User: What surface of the Bacteroidia release factor glutamine methyltransferase does this 65-residue minibinder cover?

Target: MQKTIQYIRAELAPFYPETEIAGFVQMIMNSVLGLSYTQMILEKDRVLENSESDQIKAIVERLKIHEPIQYILGVAEFCGLELNVQPGVLIPRPETEELVDWICKTEIPASAKILDIGTGSGCIPLALKNELPAAEVMAVDVSEKALSIAAENAQKHQLEVAFELADILKWEERSWPLFDVIVSNPPYVMEREKKLMEANVLEHEPELALFVSDTDPLIFYRAIAQFASKQLNESGFLFFEINENLGDEMVDLVKQLGFKSIELRRDLNGKNRMLRCQK

Starting binder: RLRLRKFLLSYYRYYDDDTGEYYFYWRRYLQFEDEDDDDDDYRYYLLITYDANGDATATFTVTKR

A model of the two together, with the target as the first chain:
Amino acid sequence: MQKTIQYIRAELAPFYPETEIAGFVQMIMNSVLGLSYTQMILEKDRVLENSESDQIKAIVERLKIHEPIQYILGVAEFCGLELNVQPGVLIPRPETEELVDWICKTEIPASAKILDIGTGSGCIPLALKNELPAAEVMAVDVSEKALSIAAENAQKHQLEVAFELADILKWEERSWPLFDVIVSNPPYVMEREKKLMEANVLEHEPELALFVSDTDPLIFYRAIAQFASKQLNESGFLFFEINENLGDEMVDLVKQLGFKSIELRRDLNGKNRMLRCQK
Amino acid sequence: RLRLRKFLLSYYRYYDDDTGEYYFYWRRYLQFEDEDDDDDDYRYYLLITYDANGDATATFTVTKR
Repeated sequence: MQKTIQYIRAELAPFYPETEIAGFVQMIMNSVLGLSYTQMILEKDRVLENSESDQIKAIVERLKIHEPIQYILGVAEFCGLELNVQPGVLIPRPETEELVDWICKTEIPASAKILDIGTGSGCIPLALKNELPAAEVMAVDVSEKALSIAAENAQKHQLEVAFELADILKWEERSWPLFDVIVSNPPYVMEREKKLMEANVLEHEPELALFVSDTDPLIFYRAIAQFASKQLNESGFLFFEINENLGDEMVDLVKQLGFKSIELRRDLNGKNRMLRCQK
Repeated sequence: RLRLRKFLLSYYRYYDDDTGEYYFYWRRYLQFEDEDDDDDDYRYYLLITYDANGDATATFTVTKR
């Protein structure tokens, strides 16, 4: 094991700072060998199987081309849950954990009916169900691939969430139940395109074509707020994660739709990130 | 009398619009169980976040289930 750690450090040294490599070593060893930090110390003389060594070599080569380690390892941590992730779903972010915390600290019924829109890996609804076991949690996405990953994560953690395929831009074309909480971290067309272009080694052109027009960056926010104005129970809450530059626009949008108790919050980095409003 | 029950590692890459540069941090999530709490009424966890300079910020949280 010590030779393998030295190998990882030596191979990655030209590409990453030492403090970043130290984190990668722990993550790689945890993923390939199932070892905690303490177990790595206790088993430092462990001889790796050829298959384990080959896996580590492959991970290192992918890190050299700056592939995100979460996609390489296929997992990301969110609100104390280890979630399966792969290209095509967003890697859960710490900013989104603050949104979950805010929902959990909002006064809602213990058996609240909660909807997450654009669920991706399922991070929001699974974290909410884990924190609020009496809540009835539903999640929707337009992507069958995302819903498959979210369902795997629900099964992995034994959390009951109802997943459905739905295009929220067409919400008027079907019936919906009423909800006490509606939450969404919808696509940022310009930010998602920018991030995909920066990480485009793994992305396909057709996926970029599925995003909304640059001329209407609010299209998902507007549709979801309109949906919530109809489908929230009286005094129900709408939560958004937002692009930091859209705070005023979002306040105006929900105000024009008749929402009250509008609160815009900053994340731990001091950026506008979250909005809550009440029917 | 807290016993470690879950250990997770995370890595986050973050773009700062103000500087035009990428930053990273990683963190340890440590969940504990109170050996004396027969009902498991509480969740205890420690979150340690490390920035690019190796500086750490730690938060200990107790939540009621």

Expert: Its strands lie across the target's helical face around E20, G23 and M27, the stretch from E77 to E82, and the region around P94, with outlying contacts at E131 and K271. All structures and outcomes here are computed predictions, unconfirmed by experiment. Each step is compared with the reference, the best design so far.

User: What does F24Y+Y29R do in the binder's second strand?

Expert: Computed binding goes down sharply. In the reference, binder F24 rests against target T19 and E20, and Y29 against target G80. The replacements add a hydroxyl and a charge at these packing sites, but the variant has no reliable placement, and neither can be singled out.

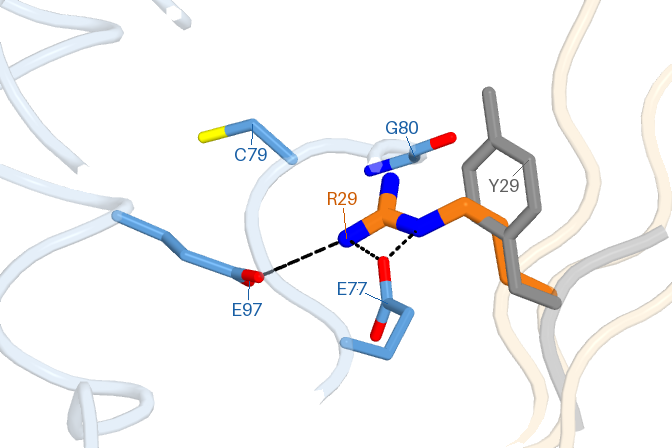
Y29R near target E77, G80 and E97, with the old side chain gray, the new one orange and target residues blue. In every panel, a dashed line is a polar contact in that particular model; a bond that most other predictions lack is treated as absent in the text.

User: And L9A+F24Y, which involves the first strand too?

Expert: The calculation strongly disfavors it, leaving the binder's position uncertain. Binder L9 lies against target Q26, M27 and N30, a surface alanine is probably too short to cover. F24Y appears in both steps, however, and could contribute to both losses.

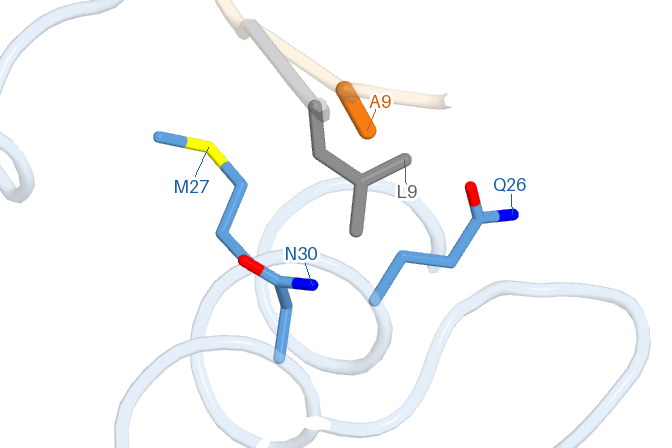
L9A beside target Q26, M27 and N30.

User: How about Y11W+D17H+R28F?

Expert: It is predicted to weaken binding greatly, with no dependable arrangement of the complex. Binder Y11, in the first strand, hydrogen-bonds to target E20 and nestles against F24, M27 and I69; tryptophan is bulkier and lacks its hydroxyl. Phenylalanine cannot make binder R28's hydrogen bond to target Q26. Any benefit from moving loop D17's negative charge away from target E244 is hidden.

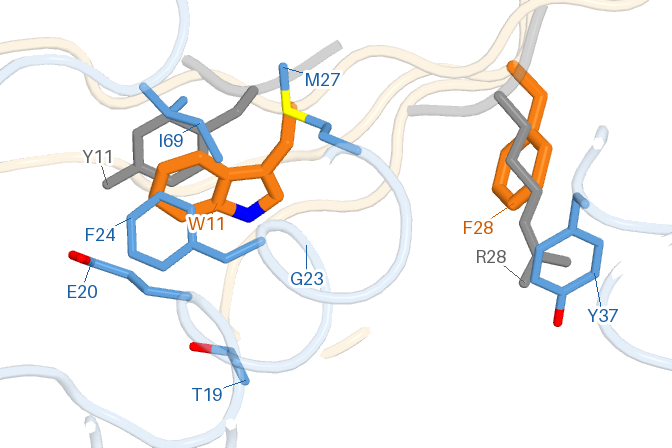
Y11W and R28F with target E20, F24, M27, Y37 and I69.

User: What happens with F7E alone?

Expert: Computed binding goes up, and this becomes the reference. Binder F7, in the first strand, leans on target S36, whereas glutamate only grazes S36 and Y37. Binder R28 also loses its hydrogen bond to target Q26. These contacts don't explain the gain, though a polar side chain may suit this edge position.

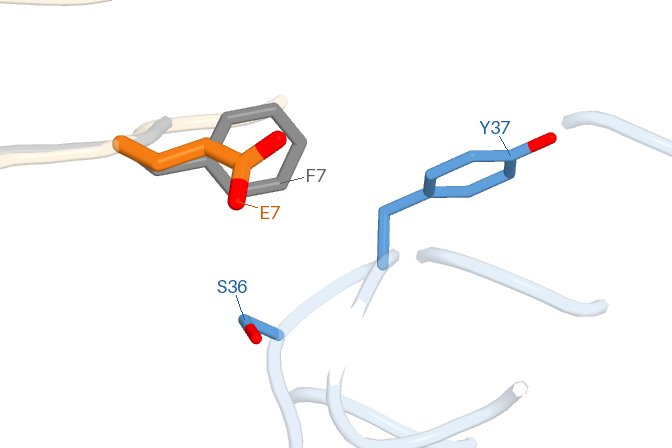
F7E beside target S36 and Y37.

User: What about L8A+Y12H, along the same strand?

Expert: The pair is heavily disfavored by the calculation. Binder L8 spans target E77, G80, L81 and E82, while alanine reaches only E77. Histidine at binder position 12 still meets target P94 but loses tyrosine's hydrogen bond to the E77 backbone, and binder S10 also lets go of E77. A few contacts form elsewhere, apparently too little to compensate.

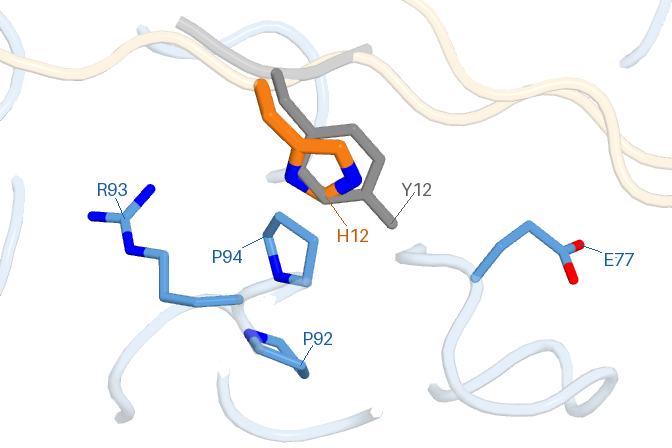
Y12H among target E77, P92, R93 and P94.

User: How does D17S+W26F+Y45R fare?

Expert: It is predicted to strengthen binding, so all three replacements join the reference. Binder S17 hydrogen-bonds to target E244, where aspartate put two negative charges together. Binder F26 keeps tryptophan's contacts with target G23 and Q26 and adds M27. In the third strand, R45 forms a salt bridge with target E131, where tyrosine had no lasting partner. Each could help, despite hydrogen bonds lost from binder Y14 and R65.

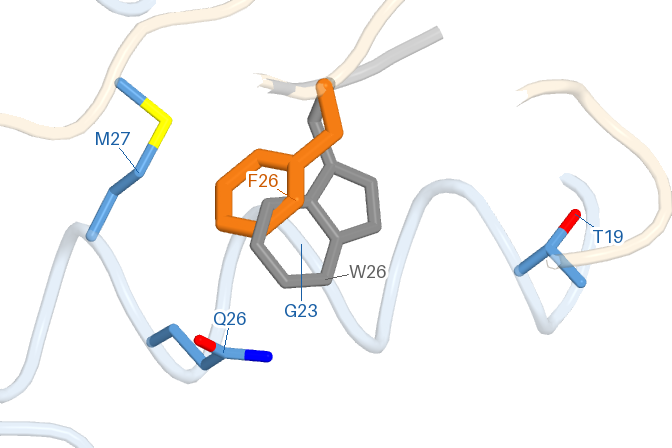
W26F against target T19, G23, Q26 and M27.

User: And F26L+R45Y from there?

Expert: Computed binding drops. Leucine at binder position 26 touches only target G23, giving up Q26 and M27, and restoring tyrosine at 45 removes that salt bridge to target E131. Binder L8, L9 and R43 also shed contacts. The flat ring, the positive charge or both probably matter.

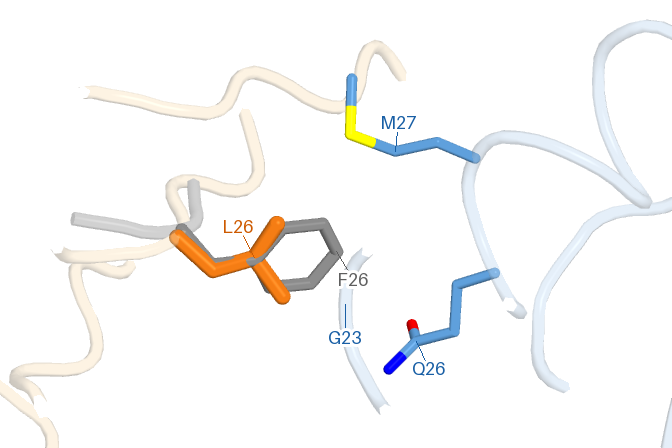
F26L facing target G23, Q26 and M27.

User: What does D16I do, at the end of the first strand?

Expert: Predicted binding falls steeply. Binder D16 forms a salt bridge with target K271 in the reference, and the variant cannot be placed with confidence. Since this is a single replacement, the position evidently matters, plausibly because isoleucine offers the lysine no opposite charge.

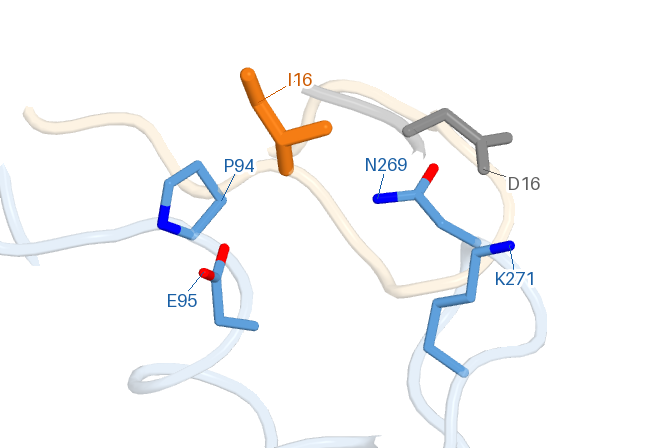
D16I, overlaid on the earlier design's pose, near target P94, E95, N269 and K271.

User: What about Y15F+D16E?

Expert: The calculation strongly disfavors this too, and finds no trustworthy pose. Binder Y15 sits against target L196, and phenylalanine removes only its hydroxyl. Glutamate keeps D16's charge but is longer, which might misalign the pairing with target K271. Either could be responsible.

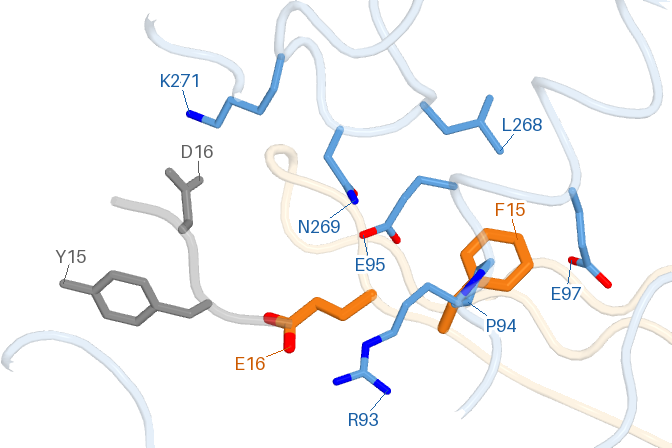
D16E and Y15F, overlaid on the earlier design's pose, near target R93, E95, N269 and K271.

User: How does Y11N+R43H compare?

Expert: It is predicted to bind far more weakly, again without a settled placement. Asparagine is too small to reproduce binder Y11's packing against target F24, M27 and I69. In the third strand, R43 bonds to the target's N130 backbone and pairs with E131, a job poorly suited to the shorter, mostly neutral histidine.

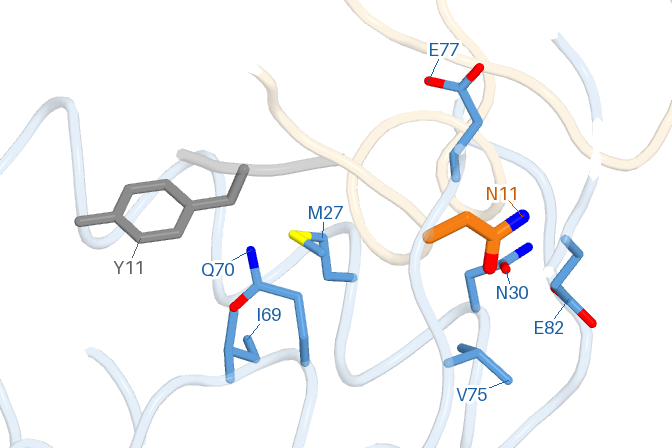
Y11N, overlaid on the earlier design's pose, with target M27, I69, Q70 and E77.

User: What about D38P+A52P, both in binder loops?

Expert: The calculation favors this pair, making it the new reference. Binder position 38 has no consistent target contact before or after, and P52 keeps alanine's backbone hydrogen bond to target T19. Elsewhere, binder R13 gains a backbone hydrogen bond to target R93. The prolines may stiffen the loops and steady the strands, though that is an inference.

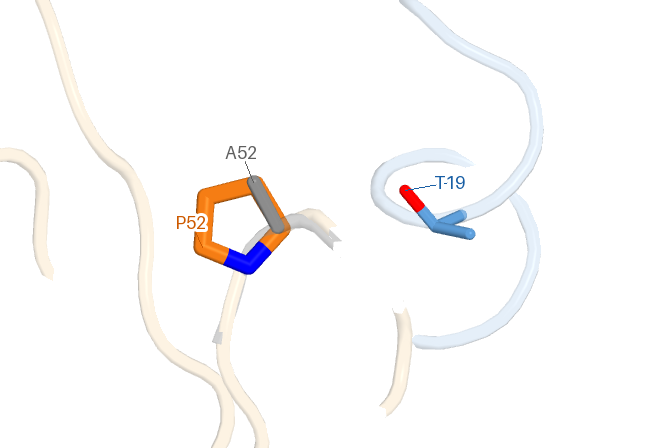
A52P next to target T19.

User: What does Y12D do by itself?

Expert: Computed binding goes down. Like tyrosine, the binder's aspartate touches target P94, and it adds a salt bridge to target R93. However, it also sits near the negative target E95, and binder R13 loses its backbone bond to R93. Those costs, with the missing ring, seem to outweigh the new charge pair.

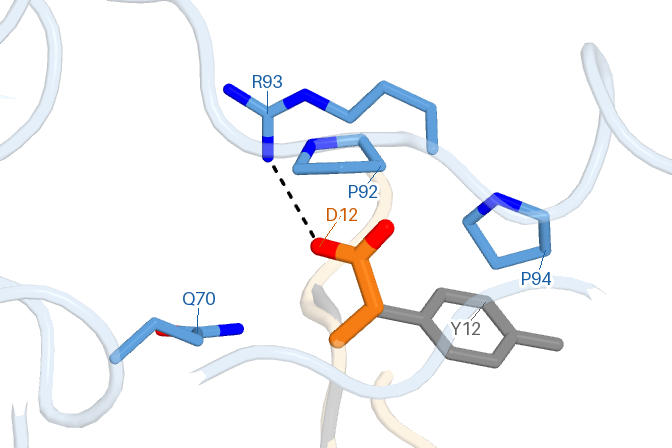
Y12D beside target Q70, P92, R93 and P94.

User: And Y12D+L47T+D55N?

Expert: Here the predicted weakening is large. Binder D12 still meets target P94, now without the salt bridge, while L8, S10 and R43 lose contacts. Positions 47 and 55, in the binder's third and fourth strands, have no regular target partner in either form. The deeper loss than with Y12D alone may therefore reflect an effect on the binder's own sheet.

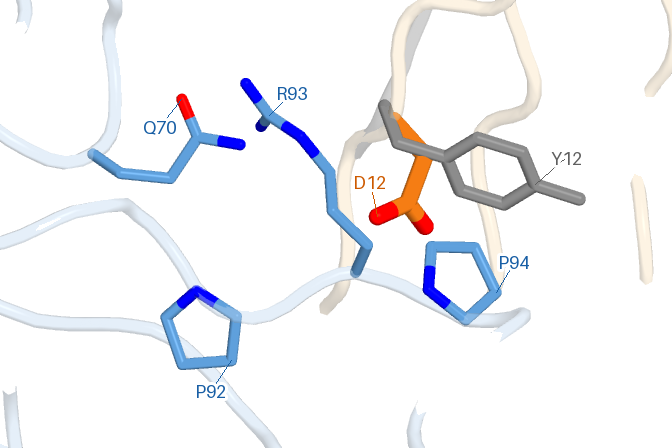
Y12D in the triple variant, with target Q70, P92, R93 and P94.

User: What comes of K6E+L9I+F24M?

Expert: Computed binding declines substantially. Binder K6 hydrogen-bonds to the target's G80 backbone, and glutamate, lacking a side-chain donor, drops that link. Binder I9 retains leucine's partners, but M24 keeps only target E20, where phenylalanine also covered P17 and T19. Binder P52's bond to T19 disappears too, so both sides of the interface appear to loosen.

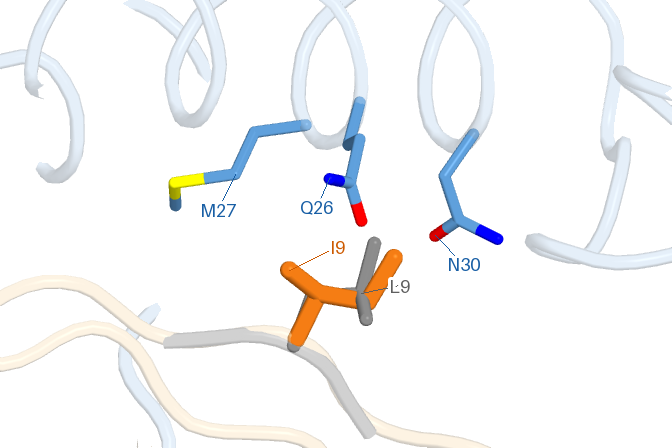
L9I against target Q26, M27 and N30.

User: How about Y14S+F26H+Y29N?

Expert: The combination is disfavored by the calculation. Binder S14 loses tyrosine's packing on target N269. H26 trades target Q26 and M27 for F24 and E20, bonding to the latter's backbone. Binder N29 hydrogen-bonds to target E77 instead of covering G80, and K6 loses its bond to G80. The new polar links apparently fail to repay the lost aromatic packing.

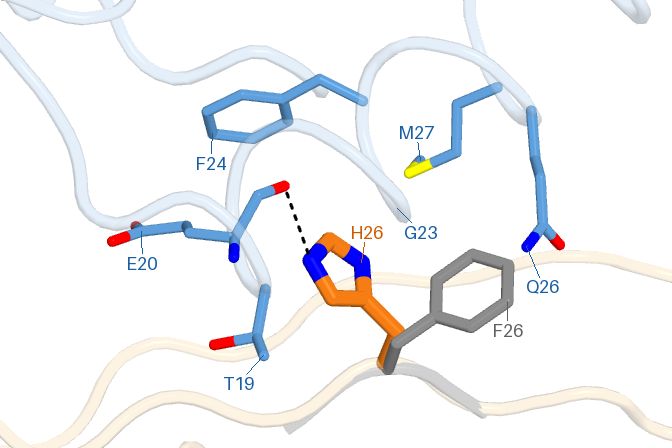
F26H among target E20, G23, F24, Q26 and M27.

User: What does D16R+Y29F give?

Expert: It is predicted to weaken binding. Binder F29 covers target G80 as tyrosine does, but R16 finds no stable partner in place of the salt bridge to target K271. Binder R13 and S17 lose hydrogen bonds nearby. Charge reversal is the likelier cause, although the contacts don't explain why this loss is milder than with D16I.

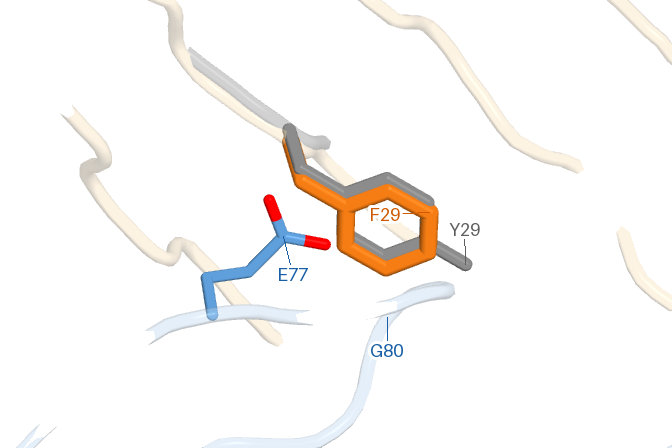
Y29F beside target E77 and G80.

User: And L9I+R27M+P52A?

Expert: Computed binding goes down by a wide margin. Binder R27, in the second strand, bridges target E77 and E97, whereas neutral methionine only rests on P94. Binder I9 loses target N30. A52 keeps the backbone bond to target T19, but binder R13's bond to R93 goes. The lost salt bridges are a natural suspect, though L9I appears in another steep loss as well.

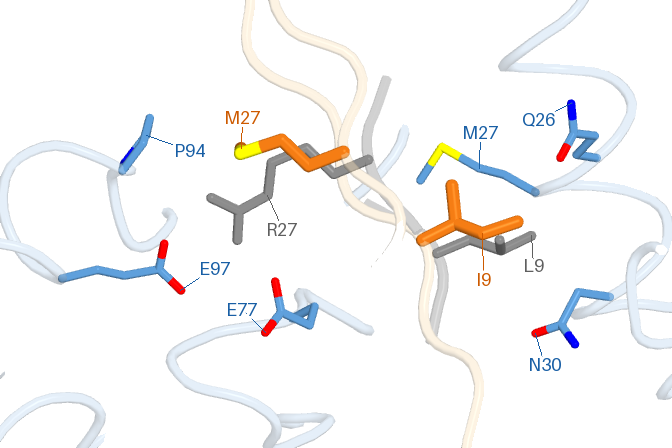
L9I and R27M with target Q26, M27, N30, E77, P94 and E97.

User: Which design comes out best, and what does this target want?

Expert: The best carries F7E+D17S+W26F+D38P+Y45R+A52P. It is predicted to bind far more strongly than the start, with a confidently modelled interface.

Final binder: RLRLRKELLSYYRYYDSDTGEYYFYFRRYLQFEDEDDPDDDYRYRLLITYDPNGDATATFTVTKR

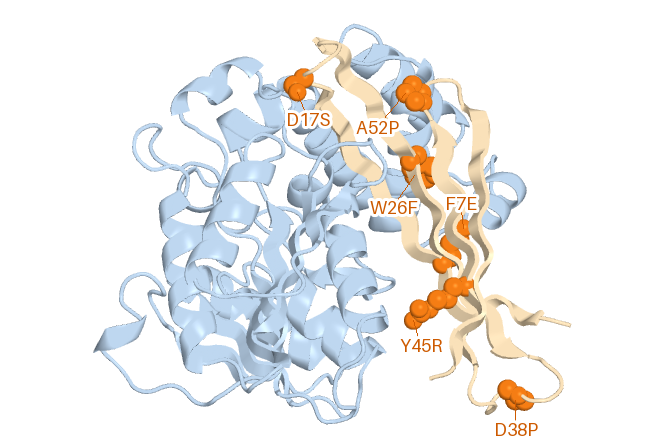
The final complex, with the target pale blue, the binder pale orange and side chains that differ from the start as orange spheres.

The predictions favor nonpolar and aromatic packing from the binder's first two strands. Binder L9, Y11, F24 and F26 cover the target's helical face, with Y11 also bonding to target E20. Binder L8 and Y29 lie over the target's G80 region, and Y12 rests on target P94.

Around that packing, they favor matched charges: binder R13 toward target E20 and E198, R27 toward E77 and E97, R43 and R45 toward E131, and D16 and D18 toward K271. The favored design also has neutral serine at binder position 17 facing target E244, glutamate at 7, and prolines at loop positions 38 and 52.

The calculations argue against shrinking the packing side chains, trading rings for small polar groups, or removing paired charges. The clearest single-replacement evidence supports glutamate over phenylalanine at binder position 7, tyrosine over aspartate at 12, and aspartate over isoleucine at 16; the other preferences are inferred from contacts and combined replacements.